# Designing a nanobody against a Deefgea DUF2384 protein

The target is a DUF2384 domain-containing protein from Deefgea.

Target sequence: MLKMHELLNAAPLSQISYIRLGLLAQEAVSISVQYQISLSDIARVLHIPLRSLQYLVRQEQELSAVTSERLFRLARVASYASCIYGDLITTGNWLTRPNSVLNQMTPLSLLDTAYGGQEVERILRSIEYGLPV

Starting nanobody, numbered sequentially along the chain: QVQLVETGGGLVQAGGSLRLSCATSGFTSVIYRSGWYRQAPGKERELVASIILGSSTEYADSVKGRFTISRDNAKNTISLEMNSLKPDDTAVYYCNILIVDDRPTPNWGQGTQVTVSS

Predicted starting complex, target first:
Amino acid sequence: MLKMHELLNAAPLSQISYIRLGLLAQEAVSISVQYQISLSDIARVLHIPLRSLQYLVRQEQELSAVTSERLFRLARVASYASCIYGDLITTGNWLTRPNSVLNQMTPLSLLDTAYGGQEVERILRSIEYGLPV
Amino acid sequence: QVQLVETGGGLVQAGGSLRLSCATSGFTSVIYRSGWYRQAPGKERELVASIILGSSTEYADSVKGRFTISRDNAKNTISLEMNSLKPDDTAVYYCNILIVDDRPTPNWGQGTQVTVSS
Repeated sequence: MLKMHELLNAAPLSQISYIRLGLLAQEAVSISVQYQISLSDIARVLHIPLRSLQYLVRQEQELSAVTSERLFRLARVASYASCIYGDLITTGNWLTRPNSVLNQMTPLSLLDTAYGGQEVERILRSIEYGLPV
Repeated sequence: QVQLVETGGGLVQAGGSLRLSCATSGFTSVIYRSGWYRQAPGKERELVASIILGSSTEYADSVKGRFTISRDNAKNTISLEMNSLKPDDTAVYYCNILIVDDRPTPNWGQGTQVTVSS
């Protein structure tokens, strides 16, 4: 079983294979603890009810491929943001706070789609290089 | 109401063994981290051993090879097997769980005294 931080550093074809097989639901709990993001907020990004996520974690079960891809996107964007901000708690705060560039949506709330993820990454690149957003 | 009750502490001779047990109850949420911590007089509380999500274990360098943490999900207990005990292991031992209902929430037991005589 590959932990999320190892998966983030794996070759792209390995990442694809693990996502298709399904990530362990417990990885969502690990992200919740790492970034201090509520499990309900994570469940919203995953498009599953909080109680369903809790059940899968208790049963030590995998997420579906679609849900796994959403979790991986969250983890990847959070990892990138943490490199910019330098600590996990600041990253979690940034992800969960309304953002004026996003019309008061939270960056986290956009990570349920690939296009939302691209927009959040664009903003992070602008911050990283000191560009106007 | 989350409750953690430690048992198994006591007085033991150097080189001896003890088994600590922590009964956990009062929650339906996921336990992210289960652990044993200790605090000797005049010292900071320190990690002894932990289990993250039932698979990843971590031990303080001072106890590696001598102590073993385990968790029994069916009985909701966290155990610490302590072998080859030394006087330096004398401390109050605390059980801790970090549960995640919605947000991570740490919960501590009352502690149990372990005294190792030379």

All structures and binding effects described here are computed predictions rather than measurements.

## CDR1 and CDR2

Does mutating binder Ser29 to Gly strengthen the hold on the target?

Prediction: Yes, it strengthens binding. Ser29, in CDR1, has no persistent contact, while glycine just grazes target Gln54 and Arg58. So light a touch explains little, though glycine's flexibility may help the loop settle. This variant becomes the current lead.

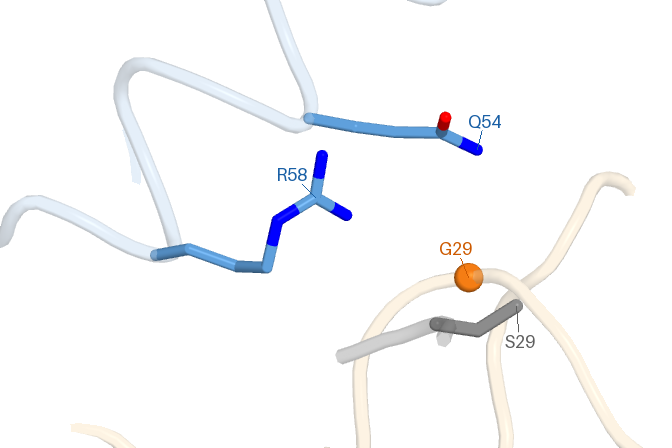
Ser29 to Gly near target Gln54 and Arg58, with the old side chain gray, the new one orange and target residues blue. Here and below, any dashes link polar atoms that lie close in one sampled model; some don't hold up in repeat predictions, and the text doesn't count them.

What happens to binding with binder Val30 to Ile and Ser56 to Glu?

Prediction: It improves. In CDR1, the larger Ile30 keeps valine's contacts with target Gln54 and Val57 and also reaches target Val29. In CDR2, Glu56 forms a salt bridge with target Lys3, where serine had no partner. Binder Leu53 loses contact with target Val29. Either mutation could supply the gain, and both are carried forward.

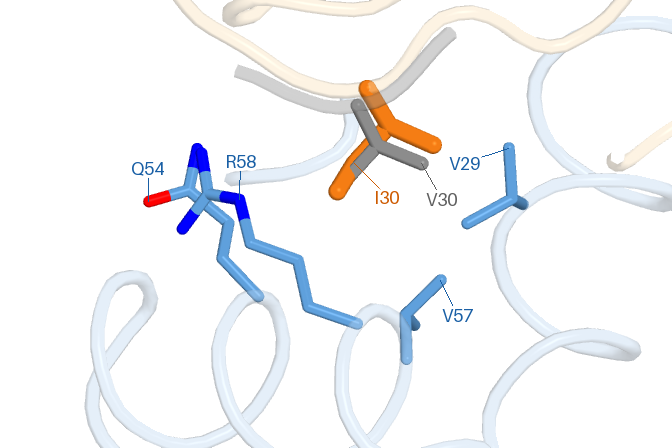
Val30 to Ile beside target Val29, Gln54, Val57 and Arg58.

## CDR3 and its neighboring loops

Is binder Pro106 to Asn better, worse or equivalent?

Prediction: Equivalent. Neither residue engages the target from this CDR3 position, and proline's rigidity seems dispensable here. The current lead keeps Pro106.

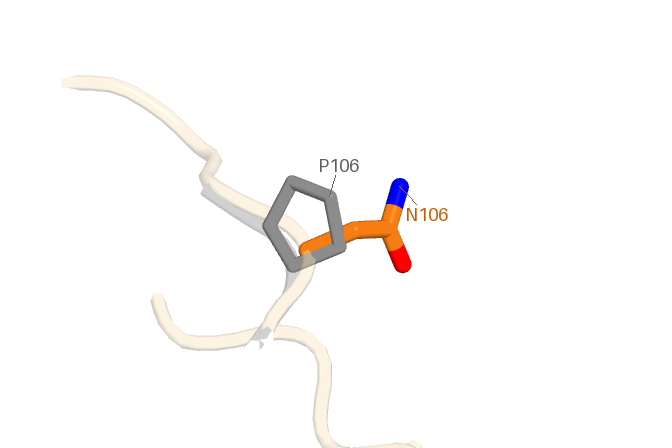
Pro106 to Asn, with no target residue close enough to show.

Does a variant with binder Glu56 to Lys and Asp102 to His gain or lose affinity against the current lead?

Prediction: It loses a great deal. Lys56 gives up the salt bridge to target Lys3, whose positive charge it now shares. In CDR3, Asp102 hydrogen-bonds to target Leu39 and Ser40, whereas histidine only brushes target Ser38 and Leu39. Binder Val100 and Asp101 take up backbone bonds to target Leu39 and Ser40, suggesting that the loop slips. Binder Tyr32 and Leu53 also lose target Ser30 and Gln26, respectively. Neither mutation is kept.

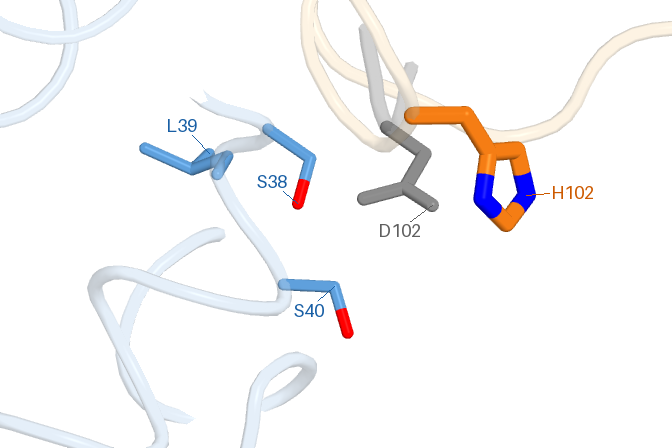
Asp102 to His beside target Ser38, Leu39 and Ser40.

Do binder Tyr32 to Pro and Asp101 to Tyr strengthen binding?

Prediction: No, binding gets much weaker. Tyr32, in CDR1, lies across target Val29, Ser30 and Val33, while proline reaches only Val29. Binder position 101 keeps its hydrogen bond to target Gln54, since that bond uses the binder's backbone. Lost coverage of the target helix is a plausible cause, although the mutations are not separated.

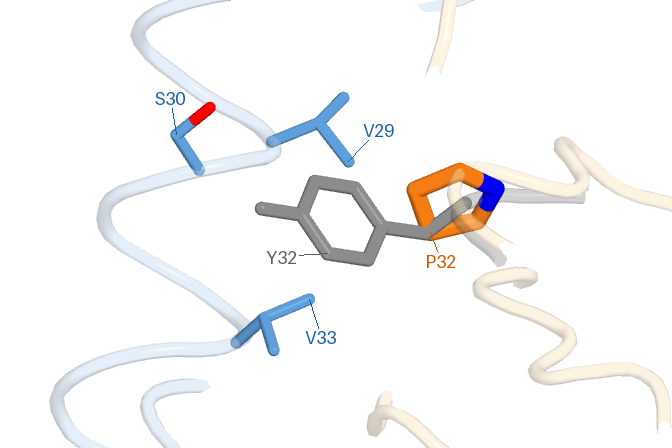
Tyr32 to Pro against target Val29, Ser30 and Val33.

What happens to binding with binder Thr105 to Ser?

Prediction: It is roughly unchanged. This removes a methyl group from a CDR3 residue that has no lasting target contact before or after. The current lead stands.

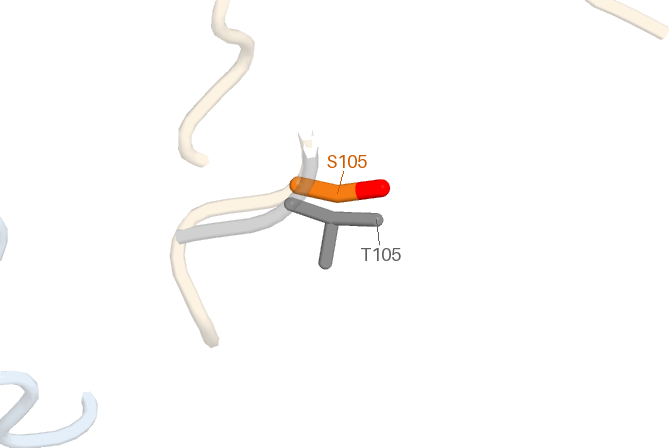
Thr105 to Ser, with no target residue within drawing range.

Do binder Leu98 to Ser, Asp101 to Leu and Arg103 to Met make a better, worse or equivalent design?

Prediction: A far worse binder. In the current lead's CDR3, Leu98 rests on target Val33, the Asp101 backbone bonds to target Gln54, and Arg103 touches target Ser38 while bonding to the target's Gln36 backbone. The variant cannot be placed reliably, so its contacts are unknown. Losing leucine's hydrophobic bulk and arginine's hydrogen-bond donors may both contribute.

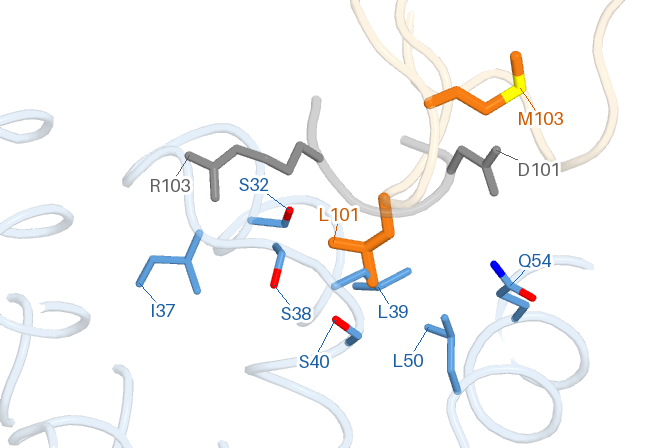
Asp101 to Leu and Arg103 to Met, overlaid on the current lead's pose near target Ser38, Leu39, Ser40 and Gln54.

Is affinity gained or lost with binder Tyr32 to Arg and Glu56 to Lys?

Prediction: Much affinity is lost. No trustworthy binding arrangement emerges. Judging from the current lead, Arg32 would bring a charge to the nonpolar target Val29 and Val33, and Lys56 would forfeit the attraction to target Lys3.

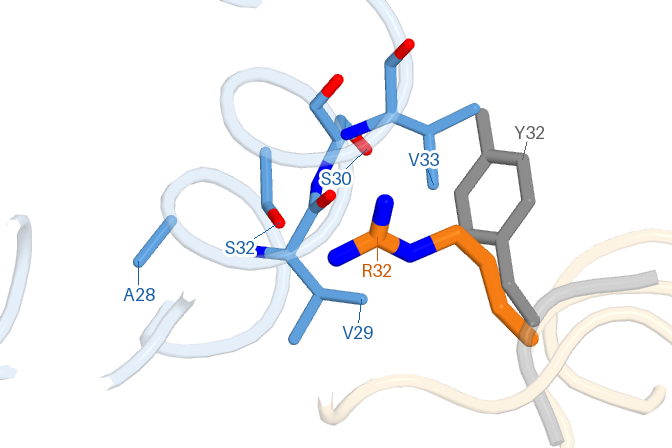
Tyr32 to Arg, overlaid on the current lead's pose near target Val29, Ser30 and Val33.

Does binder Ile99 to Val tighten the hold on the target?

Prediction: No, binding stays roughly where it was. Although its CDR3 neighbors Leu98 and Val100 meet the target, position 99 makes no regular contact with either side chain. Ile99 stays.

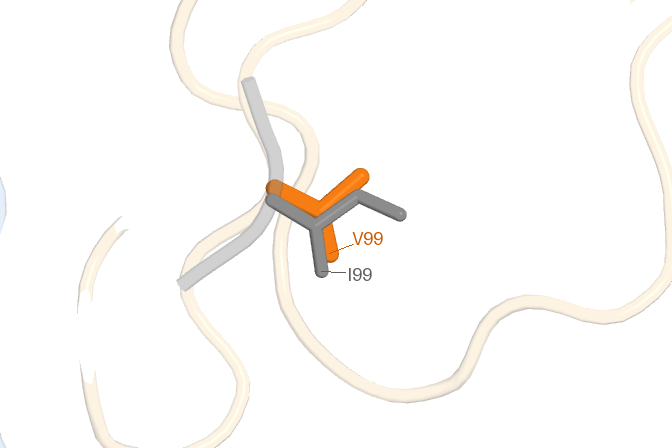
Ile99 to Val, with no target residue near enough to draw.

What happens with binder Tyr32 to Phe, Leu98 to Lys and Asp102 to Arg?

Prediction: Binding gets much weaker. The variant's position on the target is uncertain, so explanations rest on the old contacts. Phe32 lacks tyrosine's hydroxyl, Lys98 would put a charge by target Val33, and the long Arg102 may not fit where aspartate bonds to target Leu39 and Ser40. No single mutation can be blamed.

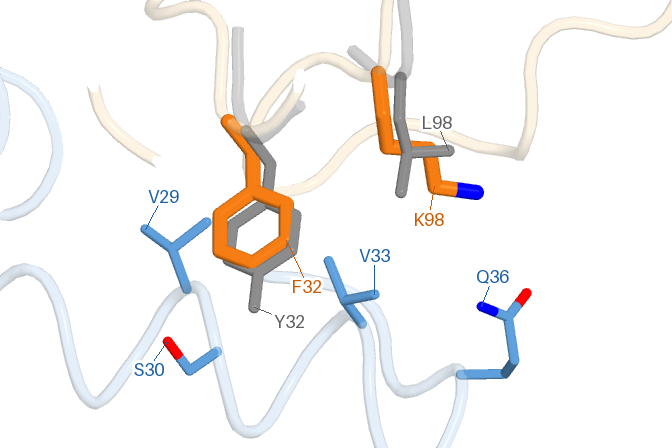
Tyr32 to Phe and Leu98 to Lys, overlaid on the current lead's pose near target Val29, Ser30, Val33 and Gln36.

## Around the target's Gln26–Val33 helix and adjoining loop

Is the pairing of binder Tyr32 to Asn and Leu53 to Ala better, worse or equivalent?

Prediction: A worse binder. Asn32 still meets target Val29 and Val33 but loses Ser30. Ala53, in CDR2, keeps leucine's contact with target Gln26. Both replacements are smaller, so they probably bury less of the helix.

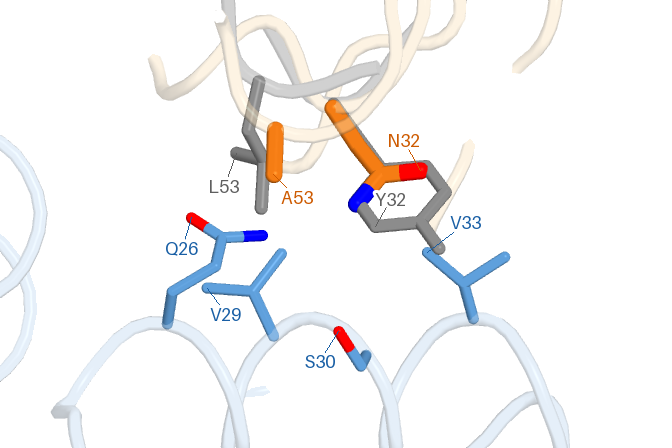
Tyr32 to Asn and Leu53 to Ala beside target Gln26, Val29, Ser30 and Val33.

Does binder Ile52 to Leu gain or lose affinity against the current lead?

Prediction: Neither; affinity is conserved. This CDR2 position has no stable target contact in either form. Neighboring Leu53 regains target Val29 without evident benefit, and Ile52 is retained.

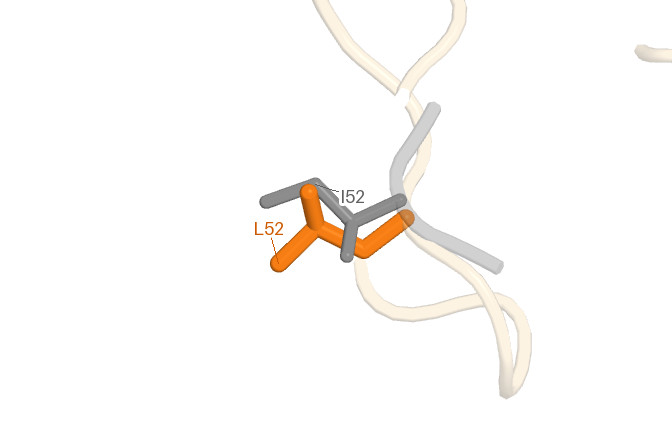
Ile52 to Leu, with no target residue close enough to appear.

Do binder Asp102 to His and Arg103 to Leu strengthen binding?

Prediction: No, binding gets far weaker. His102 keeps the backbone pairing with target Leu39 and a bond to Ser40, but lacks aspartate's additional bonds to their backbone. Leu103 touches target Ile37 and Ser38 but loses arginine's bond to Gln36. Binder Asp101 also loses its bond to target Gln54. Both His102 variants fare badly, suggesting that a small carboxylate suits this site, though each carries another mutation.

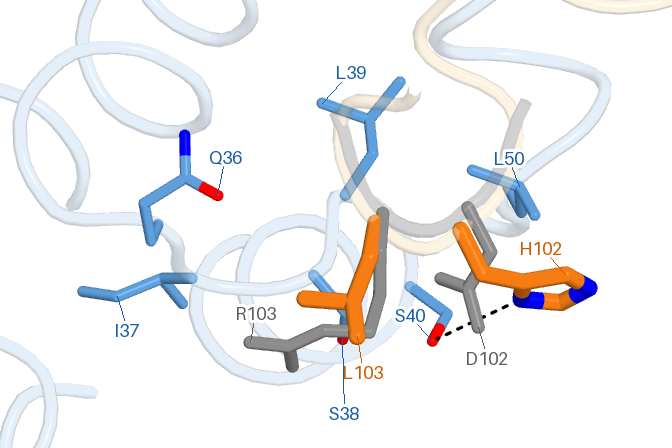
Asp102 to His and Arg103 to Leu along target Gln36 through Ser40.

What happens to binding with binder Ser55 to Gly, Thr57 to Ile and Thr105 to Ser?

Prediction: It improves. None of these positions, 55 and 57 in CDR2 or 105 in CDR3, consistently touches the target before or after. Binder Leu53 regains target Val29, but that also happens with the neutral Ile52 to Leu, so contacts do not explain the gain. Since Thr105 to Ser alone is neutral, an effect on CDR2 shape is plausible but unproven. All three mutations enter the current lead.

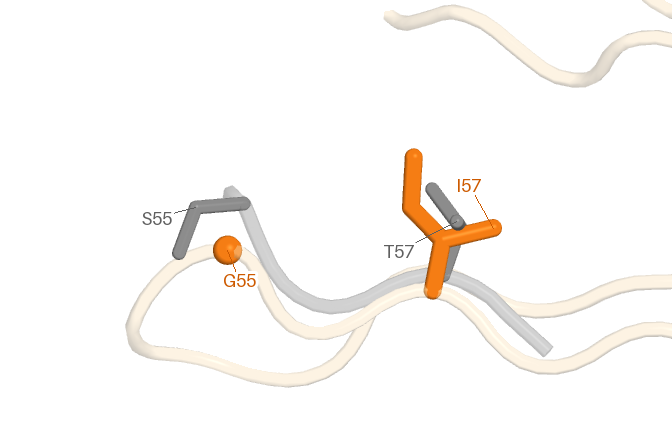
Ser55 to Gly and Thr57 to Ile, with no target residue near enough to show.

Do binder Arg103 to Lys and Pro104 to Gln make a better, worse or equivalent design?

Prediction: A far worse binder. Lys103 keeps the charge but loses arginine's contact with target Ser38. Gln104 trades proline's snug fit against target Val33 and Gln36 for a hydrogen bond to Gln36. Binder Asp101 and Asp102 lose their bonds to target Gln54 and Leu39, respectively, and new contacts from binder Thr28 and Ile30 to target Arg58 do not compensate. Proline may help hold CDR3 in shape, though its role is not isolated.

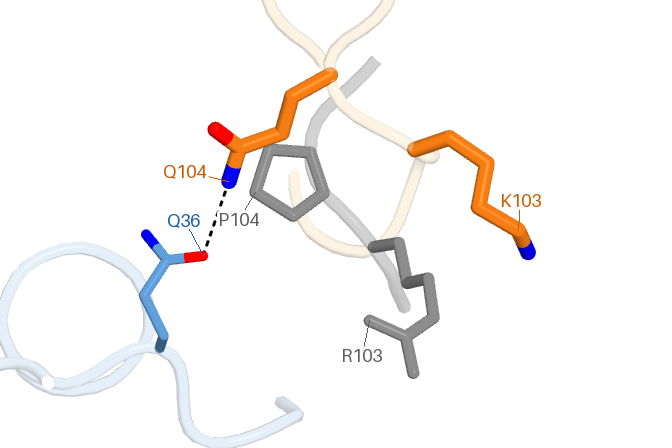
Arg103 to Lys and Pro104 to Gln near target Gln36, with the old binder overlaid on the new pose.

Is affinity gained or lost with binder Tyr32 to Phe, Gly54 to His and Leu98 to Asp?

Prediction: Affinity falls sharply. The binder shifts on the target. Phe32 retains only target Val33, and Asp98 loses leucine's contact with that residue, perhaps because a charge suits it poorly. His54, in CDR2, hydrogen-bonds to target Gln26 and Ser30, where glycine merely skimmed Gln26, and contacts appear with target Arg58 and Ser38. However, binder Val100 leaves target Val29, and CDR3 loses backbone bonds to target Gln54 and Leu39. The new interactions apparently cannot replace the old ones.

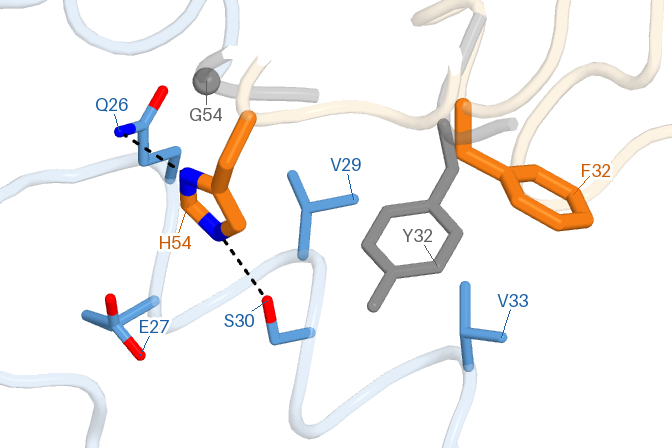
Tyr32 to Phe and Gly54 to His beside target Gln26, Val29, Ser30 and Val33.

## Within CDR1

Do binder Ile30 to Tyr and Tyr32 to Gln strengthen the hold on the target?

Prediction: No, binding gets much weaker. The complex cannot be modelled with confidence. Tyrosine may be too bulky for isoleucine's place among target Val29, Gln54 and Val57, while glutamine lacks the ring that covers target Val29, Ser30 and Val33.

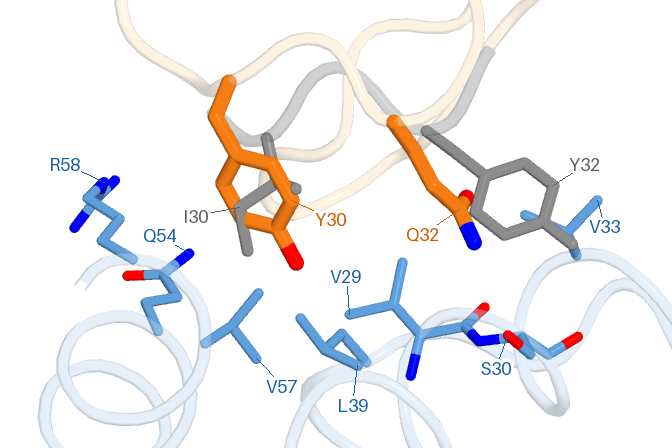
Ile30 to Tyr and Tyr32 to Gln, overlaid on the current lead's pose near target Val29, Val33, Gln54 and Val57.

What happens to binding with binder Ile31 to Val?

Prediction: Very little; it is roughly unchanged. Despite lying between interface residues, neither side chain stays in touch with the target. The current lead keeps Ile31.

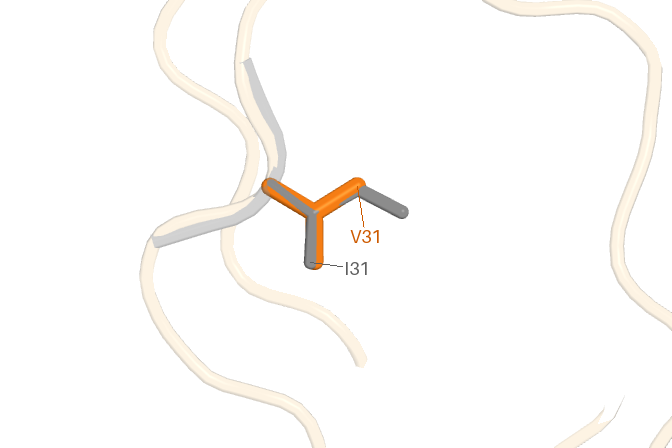
Ile31 to Val, with no target residue close enough to draw.

## The whole interface

The best design carries Ser29 to Gly, Val30 to Ile, Ser55 to Gly, Ser56 to Glu, Thr57 to Ile and Thr105 to Ser. It is predicted to bind far better than the starting nanobody, with a confidently modelled interface.

Final sequence: QVQLVETGGGLVQAGGSLRLSCATSGFTGIIYRSGWYRQAPGKERELVASIILGGEIEYADSVKGRFTISRDNAKNTISLEMNSLKPDDTAVYYCNILIVDDRPSPNWGQGTQVTVSS

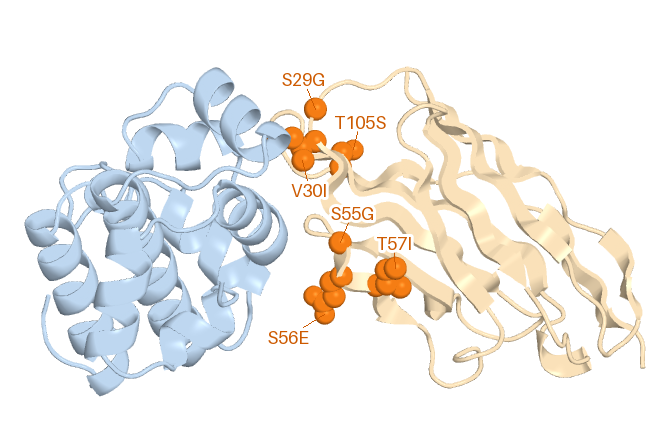
The final complex, with the target pale blue, the binder pale orange and side chains that differ from the start as orange spheres.

The predictions favor hydrophobic cover for the target's helices. Binder Ile30 meets target Val29, Gln54 and Val57, and binder Tyr32 spans target Val29, Ser30 and Val33. Aliphatic binder residues complete the patch: Leu53 on target Gln26 and Val29, Leu98 on target Val33, and Val100 on target Val29 and Leu39.

They also favor a CDR3 that preserves its hydrogen bonds, with the backbone at 101 bonded to target Gln54 and a small, acidic Asp102 bonded to target Leu39 and Ser40. Alongside, binder Arg103 rests on target Ser38, and the rigid Pro104 on target Val33 and Gln36. Glycine is favored at binder position 29, as is the combination of Gly55, Ile57 and Ser105. Binder Glu56 accompanies a gain, although its salt bridge is not among the final design's contacts.

The tested mutations at binder positions 31, 52, 99, 105 and 106 make little predicted difference alone. The predictions argue against replacing binder Tyr32, Asp102 or the Arg103–Pro104 pair, and against a charged or small polar residue at 98, lysine at 56 or a bulky ring at 30. Each of these cautions comes from combined mutations, so the individual costs remain inferences.